Redesigning an antibody Fv against a diphosphokinase

Arginine was the signature residue of this site, recurring along a helix, on a strand and in the nearby loops. The target was 2-amino-4-hydroxy-6-hydroxymethyldihydropteridine diphosphokinase from the Terrabacteria group, possibly a single domain of the protein. All structures were models, and every effect on binding came from a calculation on the interface, with no experiment behind it.

Target sequence: MTVAYLGLGSNLGRRDRNLSAARRRLRQRGARILRQSRVIETEPWGVLDQPRFLNQVVEVEWPGSPRTLLAAAKSVEREGGRKPTRRWGPRVIDVDILLFGNERISEPDLVIPHPRLAERQFVLDGLEELGAGDAIAPGPR

Starting Fv: VH: QVQLVQSGAEVKKPGSSVKVSCKASGYTFTYYTINWVRQAPGQGLEWMGEIDFEEGEAYYNEKFKAKATITADKSTSTAYMELSSLRSEDTAVYYCARLNELGFSRLDYWGQGTTVTVSS VL: DIQMTQSPSSLSASVGDRVTITCRASQDIANNLNWYQQKPGKAPKLLIYYADTLQSGVPSRFSGSGSGTDFTFTISSLQPEDIATYFCQQSDDDPFTFGGGTKVEIK

Modelled complex:
Amino acid sequence: MTVAYLGLGSNLGRRDRNLSAARRRLRQRGARILRQSRVIETEPWGVLDQPRFLNQVVEVEWPGSPRTLLAAAKSVEREGGRKPTRRWGPRVIDVDILLFGNERISEPDLVIPHPRLAERQFVLDGLEELGAGDAIAPGPR
Amino acid sequence: QVQLVQSGAEVKKPGSSVKVSCKASGYTFTYYTINWVRQAPGQGLEWMGEIDFEEGEAYYNEKFKAKATITADKSTSTAYMELSSLRSEDTAVYYCARLNELGFSRLDYWGQGTTVTVSS
Amino acid sequence: DIQMTQSPSSLSASVGDRVTITCRASQDIANNLNWYQQKPGKAPKLLIYYADTLQSGVPSRFSGSGSGTDFTFTISSLQPEDIATYFCQQSDDDPFTFGGGTKVEIK
């Protein structure tokens, strides 16, 4: 079991219920939710003419590899009804891997720590709240 | 000041219907829903469903989906719950409560309750 | 549905006693558990949320602890005004569910 940190976000439909459903669906796939940061509202990224997000960070124990957690995260997004939109458009649910133990991975479709980790205030605040603030690093330049 | 003020007690015959109101005031609705919770005499609490004033969409506990219809009128800041085909086991106190969606989910303010008595 | 098993169903204690109530969830709910106080004839009142966070204005003699499936609510020194029924409630998943309640009385 490895401790990982996931960013959750929703700005479409029942945002709080979408976050709750994501946590449930992660558990169904083998994650144990240890703690969660408080839910906050944030401004959208990219296309500013869209609804505001609700965001939180969750701390999980995961029995598999980072690659299997990525597959679970994508599966949760798909089950939650993630719709193809503009690159920065409205989302029913986003599930991002922020950290996976102390691992550093730089693969075309999997970068850990998350490349935008230091660029989003909810991530910084959420990781600090969960005691993972020391792991914060600048995103890719 | 946050307030949830409910309509008065009702005495109804079996087979009839009742509509309970919950007027909300003292806060902006963006991060909150109105939730309905029932308490039968001498019993615990059961969550029935919720509604968002901004979206207007109701969400139900499956147990109560055929019994209850939850609606809201944003212009009057009032949520409603209609109970249909009343039976004696629908006798209960019905509460509205505000769900705070920011931070950690919690029912932080409650209405005073509406007693519905179903008797022949 | 997540079942919440609360115990004891009732208890009697003297003023000044430490009172402990337990709540067990049928599945892991992390810290998504709230505690409510209901005085006779009144609506429930939120005391504690997220297992251990005290609601604003609630006296410090009330506390909560636990995570996962097992949770504890404590009144460190029972006062006469604490005569009430106490309920746990999980906020992890739909539908929200409550424990059966614990009626606290003074001996």

Residues are numbered sequentially along each chain, without an antibody numbering scheme. Binder residues are labelled heavy-chain or light-chain, and the rest belong to the target. Each mutant was built on, and compared with, the best design up to that point, called the current lead.

Once heavy-chain Glu50Lys, light-chain Tyr50Trp and light-chain Asp94Pro were introduced, the Fv became a far weaker binder in the prediction. Heavy-chain Glu50 (CDR-H2) had formed salt bridges with Arg14 and Arg17, light-chain Asp94 (CDR-L3) had paired with Arg17, and light-chain Tyr50 (CDR-L2) had hydrogen bonded to the Gln36 backbone. The mutant could not be placed reliably on the target, so its contacts were unknown. Removing acids and adding a lysine beside arginines was a plausible cause, but no single edit could be blamed. The starting design remained the current lead.

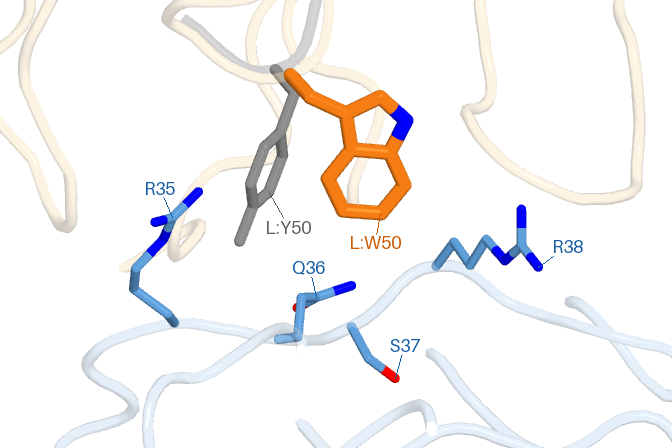
Light-chain Tyr50Trp near Arg35, Gln36, Ser37 and Arg38, with the old side chain in gray, the new one in orange and target residues in blue. These views use one predicted model apiece and draw its polar contacts as dashes; the text follows the consensus of the predictions, so the two can differ.

In the presence of heavy-chain Phe104Gly, modelled binding appeared diminished. This CDR-H3 ring had lain across Gln36, Ser37 and Arg38, where a target strand runs into a loop, and glycine made no lasting contact. Light-chain Asn32 and Tyr50 also loosened their hold on Gln36. New contacts nearby, including a hydrogen bond from the heavy-chain Gly103 backbone to Arg38, apparently did not compensate. Phenylalanine was kept.

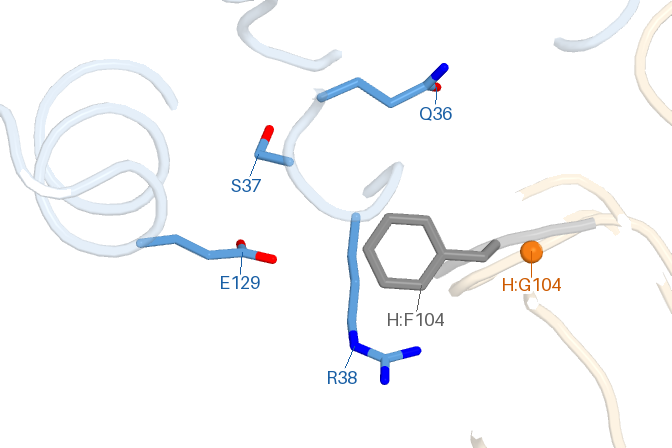
Heavy-chain Phe104Gly with target Gln36, Ser37, Arg38 and Glu129.

The light-chain Phe96Gly substitution was neutral with respect to predicted affinity. The CDR-L3 phenylalanine had rested against Arg17. Glycine gave up that contact, but heavy-chain Tyr59 now met the same arginine, so one aromatic ring may have stood in for another. The edit was not carried forward.

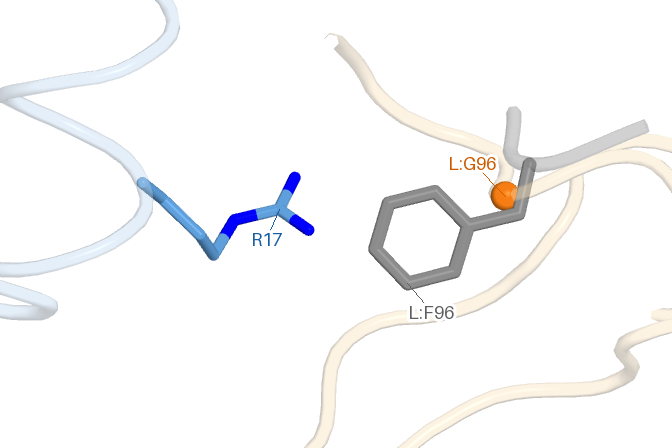
Light-chain Phe96Gly with target Arg17.

Once light-chain Asp92Gly was introduced, the Fv became a weaker binder by calculation. The CDR-L3 aspartate had formed a salt bridge with Arg27 on the helix, whereas glycine only grazed Ser20 and Arg23. The lost charge pair was the likely cost, although glycine may also have loosened the loop. Aspartate stayed.

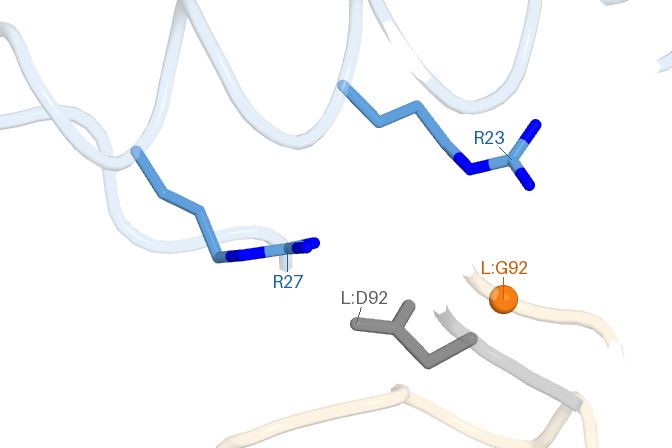
Light-chain Asp92Gly with target Arg23 and Arg27.

In the presence of heavy-chain Tyr31Arg, predicted binding appeared enhanced. The CDR-H1 tyrosine had touched and hydrogen bonded to Glu41, a strand residue and one of the site's few acids. Arginine still lay against Glu41 and now formed a salt bridge with it, which seemed to outweigh the approach of its positive charge to Arg52. Even on a basic surface, a local acid could apparently reward a basic partner. This mutant became the current lead.

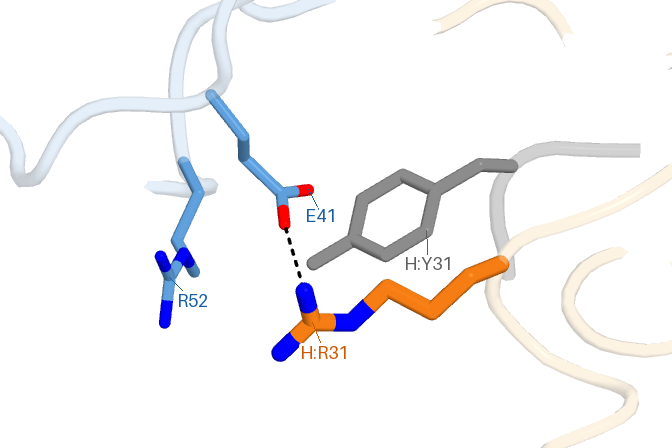
Heavy-chain Tyr31Arg with target Glu41 and Arg52.

The light-chain Asp94Thr substitution reduced computed affinity for the target. In the current lead, this aspartate formed salt bridges with both Arg14 and Arg17, while uncharged threonine merely leaned against Arg17. Its light-chain neighbours Asp93 and Phe96 also lost close contact with Arg24 and Arg17, respectively. A new salt bridge between light-chain Asp28 and Arg32 did not rescue the mutant, suggesting that negative charge mattered at light-chain position 94. The edit was dropped.

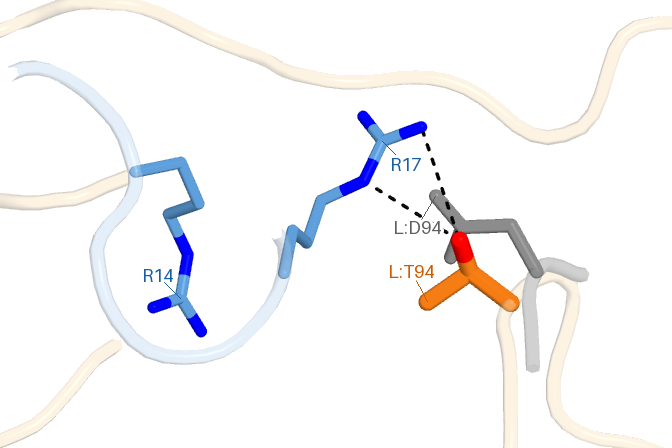
Light-chain Asp94Thr with target Arg14 and Arg17.

Once heavy-chain Phe104Glu was introduced, the Fv was predicted to be neither a tighter nor a weaker binder. Like glycine before it, glutamate found no stable partner in place of the ring's contacts with Gln36, Ser37 and Arg38. The backbone hydrogen bond between heavy-chain Gly103 and Val39 disappeared too, but heavy-chain Glu101 gained a salt bridge with Arg15 and heavy-chain Leu102 reached Val39. The ring was therefore replaceable. These shifts, or the added negative charge near a basic surface, may explain why glutamate was tolerated when glycine was not. The current lead was unchanged.

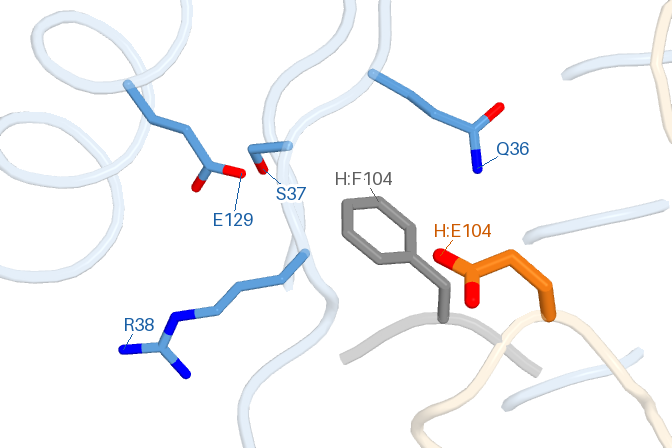
Heavy-chain Phe104Glu with target Gln36, Ser37, Arg38 and Glu129.

In the presence of heavy-chain Phe104Tyr, light-chain Tyr50Leu and light-chain Asp94Asn, computed binding appeared greatly diminished. The new tyrosine stayed against Ser37 and Arg38 and hydrogen bonded to the Arg38 backbone, but left Gln36. Leucine only brushed Gln36, losing the hydrogen bond to its backbone. Asparagine offered Arg17 a hydrogen bond in place of the salt bridges to Arg14 and Arg17. That loss of charge echoed the threonine mutant, though the three effects could not be separated. None of the edits was kept.

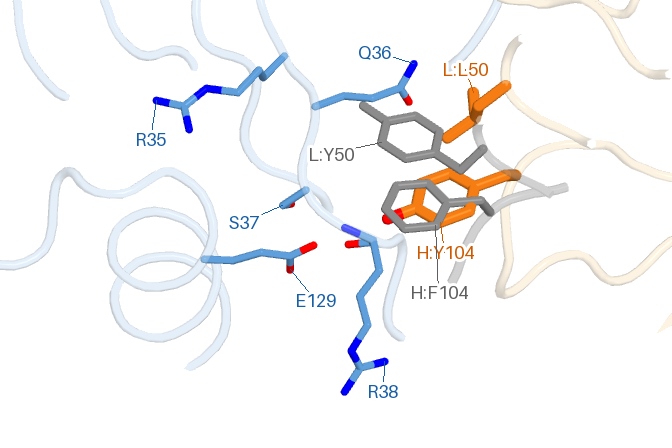
Heavy-chain Phe104Tyr and light-chain Tyr50Leu with target Arg35, Gln36, Ser37, Arg38 and Glu129.

The heavy-chain Glu50Asp substitution left predicted affinity about where it was. The shorter acid still formed salt bridges with Arg14 and Arg17. Around it, heavy-chain Trp47 and Asp52 came into contact with Arg17 and Arg14, respectively, while light-chain Asp94 lost its bridge to Arg14 and light-chain Phe96 left Arg17. These flexible arginines seemed to accept an acid of either length. Glutamate was retained.

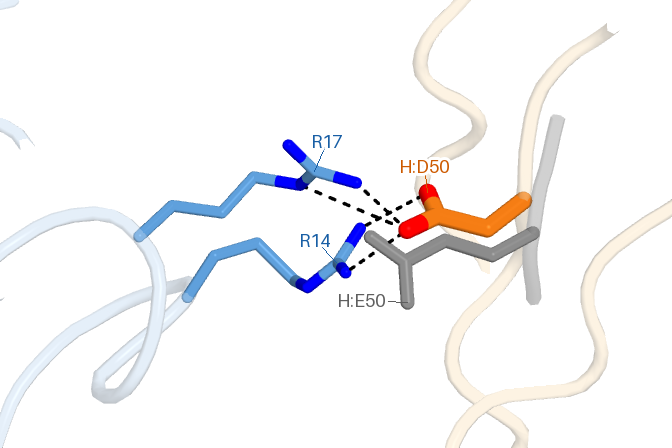
Heavy-chain Glu50Asp with target Arg14 and Arg17.

Once heavy-chain Arg31Asn, light-chain Tyr50Met and light-chain Asp92Tyr were introduced, the Fv became a much weaker binder in the model. It also sat differently on the target. Asparagine met Gln28 instead of Glu41, methionine held nothing consistently, and the new tyrosine skimmed Leu12 and Arg82, having left Arg27. Removing the Glu41 and Arg27 salt bridges along with the Gln36 hydrogen bond may have unseated the original arrangement, but individual contributions were unresolved. The mutant was set aside.

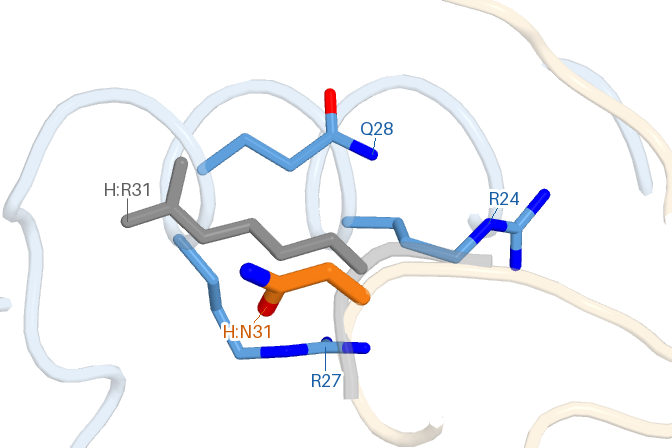
Heavy-chain Arg31Asn with target Arg24, Arg27 and Gln28, showing the old binder superimposed on the new pose.

In the presence of heavy-chain Glu101Asn, heavy-chain Phe104Gly and light-chain Tyr50Thr, predicted binding appeared sharply diminished. The CDR-H3 glutamate had touched Asp16 and Leu54, and asparagine kept only Asp16. Neither glycine nor threonine engaged the target steadily, which stripped both aromatic rings from the Gln36 region. The glycine edit had already been unfavorable alone, but the share of the other two was unknown. The current lead stood.

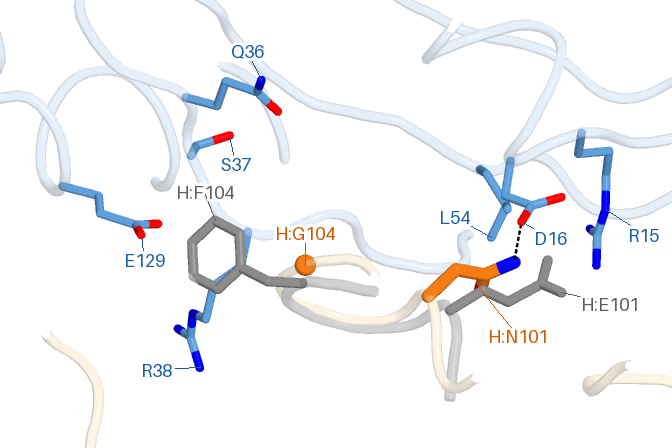
Heavy-chain Glu101Asn and Phe104Gly with target Arg15, Asp16, Gln36, Ser37, Arg38, Leu54 and Glu129.

The light-chain Asn32Tyr substitution lowered predicted affinity for the target. The CDR-L1 asparagine had hydrogen bonded to Gln36. Tyrosine kept that bond, added one to Arg23 and pressed against both residues, while light-chain Tyr50 lost its close fit against Gln36. The bulky ring may have crowded its neighbour, though the added contacts did not clearly account for a worse result. The edit was not adopted.

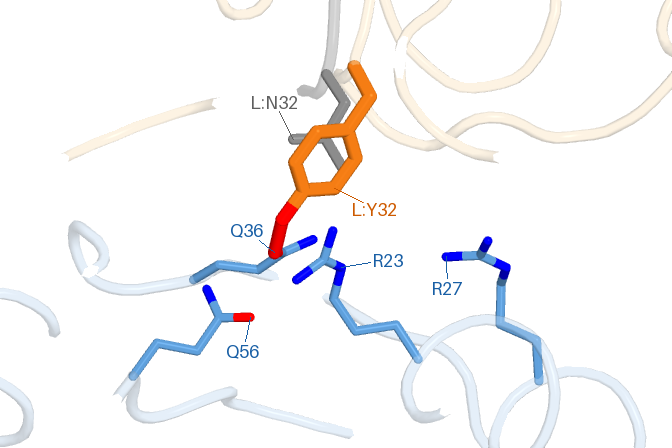
Light-chain Asn32Tyr with target Arg23, Arg27, Gln36 and Gln56.

Once heavy-chain Arg31Tyr, heavy-chain Phe53Leu and light-chain Asn32Glu were introduced, the Fv was computed to bind about as well as the current lead. The restored tyrosine gave up the Glu41 salt bridge and only brushed Arg52. Heavy-chain position 53 (CDR-H2) had no regular contact with either side chain. The new glutamate kept the Gln36 hydrogen bond and formed a salt bridge with Arg23, and light-chain Asp28 paired with Arg27. Gains and losses may have cancelled, and the mutant was not taken forward.

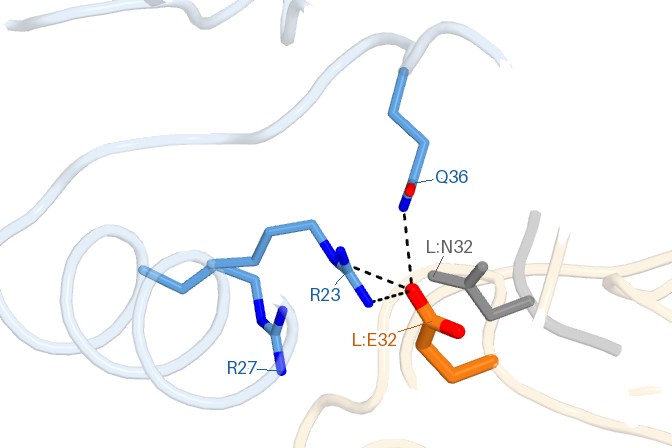
Light-chain Asn32Glu with target Arg23, Arg27 and Gln36.

In the presence of light-chain Asn32Glu alone, modelled binding appeared enhanced. Glutamate again added a salt bridge with Arg23 to the Gln36 hydrogen bond that asparagine had made. Light-chain Asp28 engaged Arg27, and light-chain Tyr50 gained a hydrogen bond to Gln36. Since tyrosine had also reached Arg23 and fared worse, the benefit probably came from supplying charge without a bulky ring. The comparison also suggested that the heavy-chain edits in the previous mutant had together masked this gain. This mutant became the current lead.

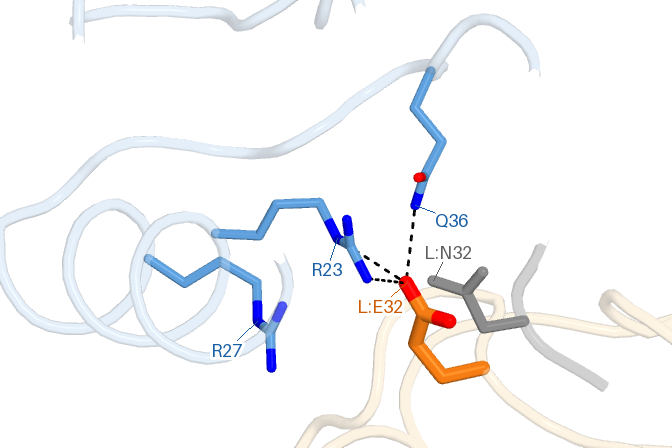
Light-chain Asn32Glu with target Arg23, Arg27 and Gln36.

The heavy-chain Phe29Ser, heavy-chain Asn100Glu and light-chain Glu32Asp substitutions together enhanced predicted affinity. Neither heavy-chain position, in CDR-H1 and CDR-H3 respectively, touched the target consistently before or after. Aspartate kept the Arg23 salt bridge but lost the Gln36 hydrogen bond. Light-chain Ala30 and Tyr50 settled against Ile33 and Arg35, respectively, while heavy-chain Glu101 eased away from Asp16 and Leu54. Added negative charge or altered loop shape may have helped, but the contacts gave no clear explanation and no edit could be credited alone. All three were carried forward.

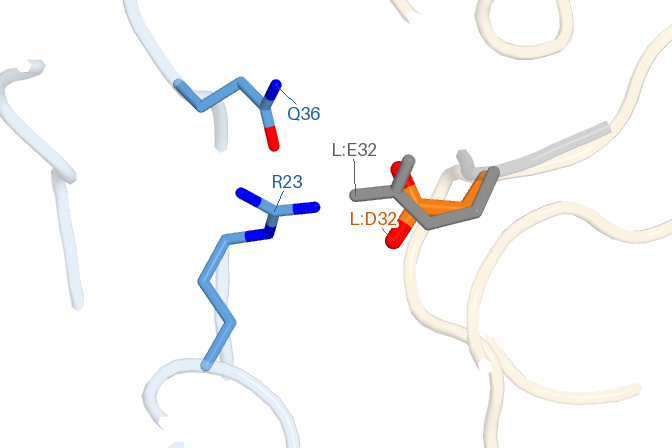
Light-chain Glu32Asp with target Arg23 and Gln36.

That mutant was the best design overall, with a confidently modelled interface and far better predicted binding than the start. It differed from the start by heavy-chain Phe29Ser, Tyr31Arg and Asn100Glu and light-chain Asn32Asp.

Final Fv: VH: QVQLVQSGAEVKKPGSSVKVSCKASGYTSTRYTINWVRQAPGQGLEWMGEIDFEEGEAYYNEKFKAKATITADKSTSTAYMELSSLRSEDTAVYYCARLEELGFSRLDYWGQGTTVTVSS VL: DIQMTQSPSSLSASVGDRVTITCRASQDIANDLNWYQQKPGKAPKLLIYYADTLQSGVPSRFSGSGSGTDFTFTISSLQPEDIATYFCQQSDDDPFTFGGGTKVEIK

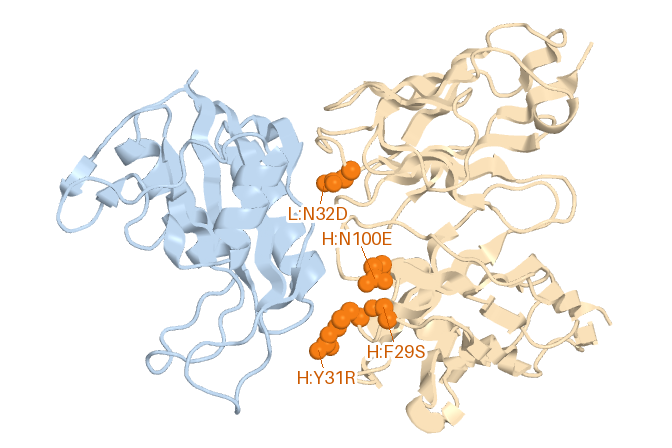
The whole final complex, with the target in pale blue, the binder in pale orange and side chains that differ from the start as orange spheres.

Above all, the predictions favored acids facing the target's arginines. These were heavy-chain Glu50 (or aspartate) and light-chain Asp94 at Arg14 and Arg17, light-chain Asp92 at Arg27, and glutamate or aspartate at light-chain position 32 facing Arg23. In the final model, light-chain Asp28, Asp52 and Asp93 also paired with Arg27, Arg35 and Arg24, respectively, and heavy-chain Glu101 with Arg15, though none was edited alone. The exception was Glu41, where the predictions favored arginine at heavy-chain position 31.

Along the stretch from Arg35 to Glu41, the best model used light-chain Tyr50, heavy-chain Leu102 and Phe104, and the backbone of heavy-chain Gly103. Heavy-chain position 104 tolerated glutamate, and the light-chain Phe96 ring appeared dispensable. Every mutant lacking light-chain Tyr50 fared far worse, but always with other edits, so keeping it was a precaution. The predictions argued against removing the charge at light-chain position 92 or 94, placing glycine at heavy-chain position 104, or putting a bulky tyrosine at light-chain position 32.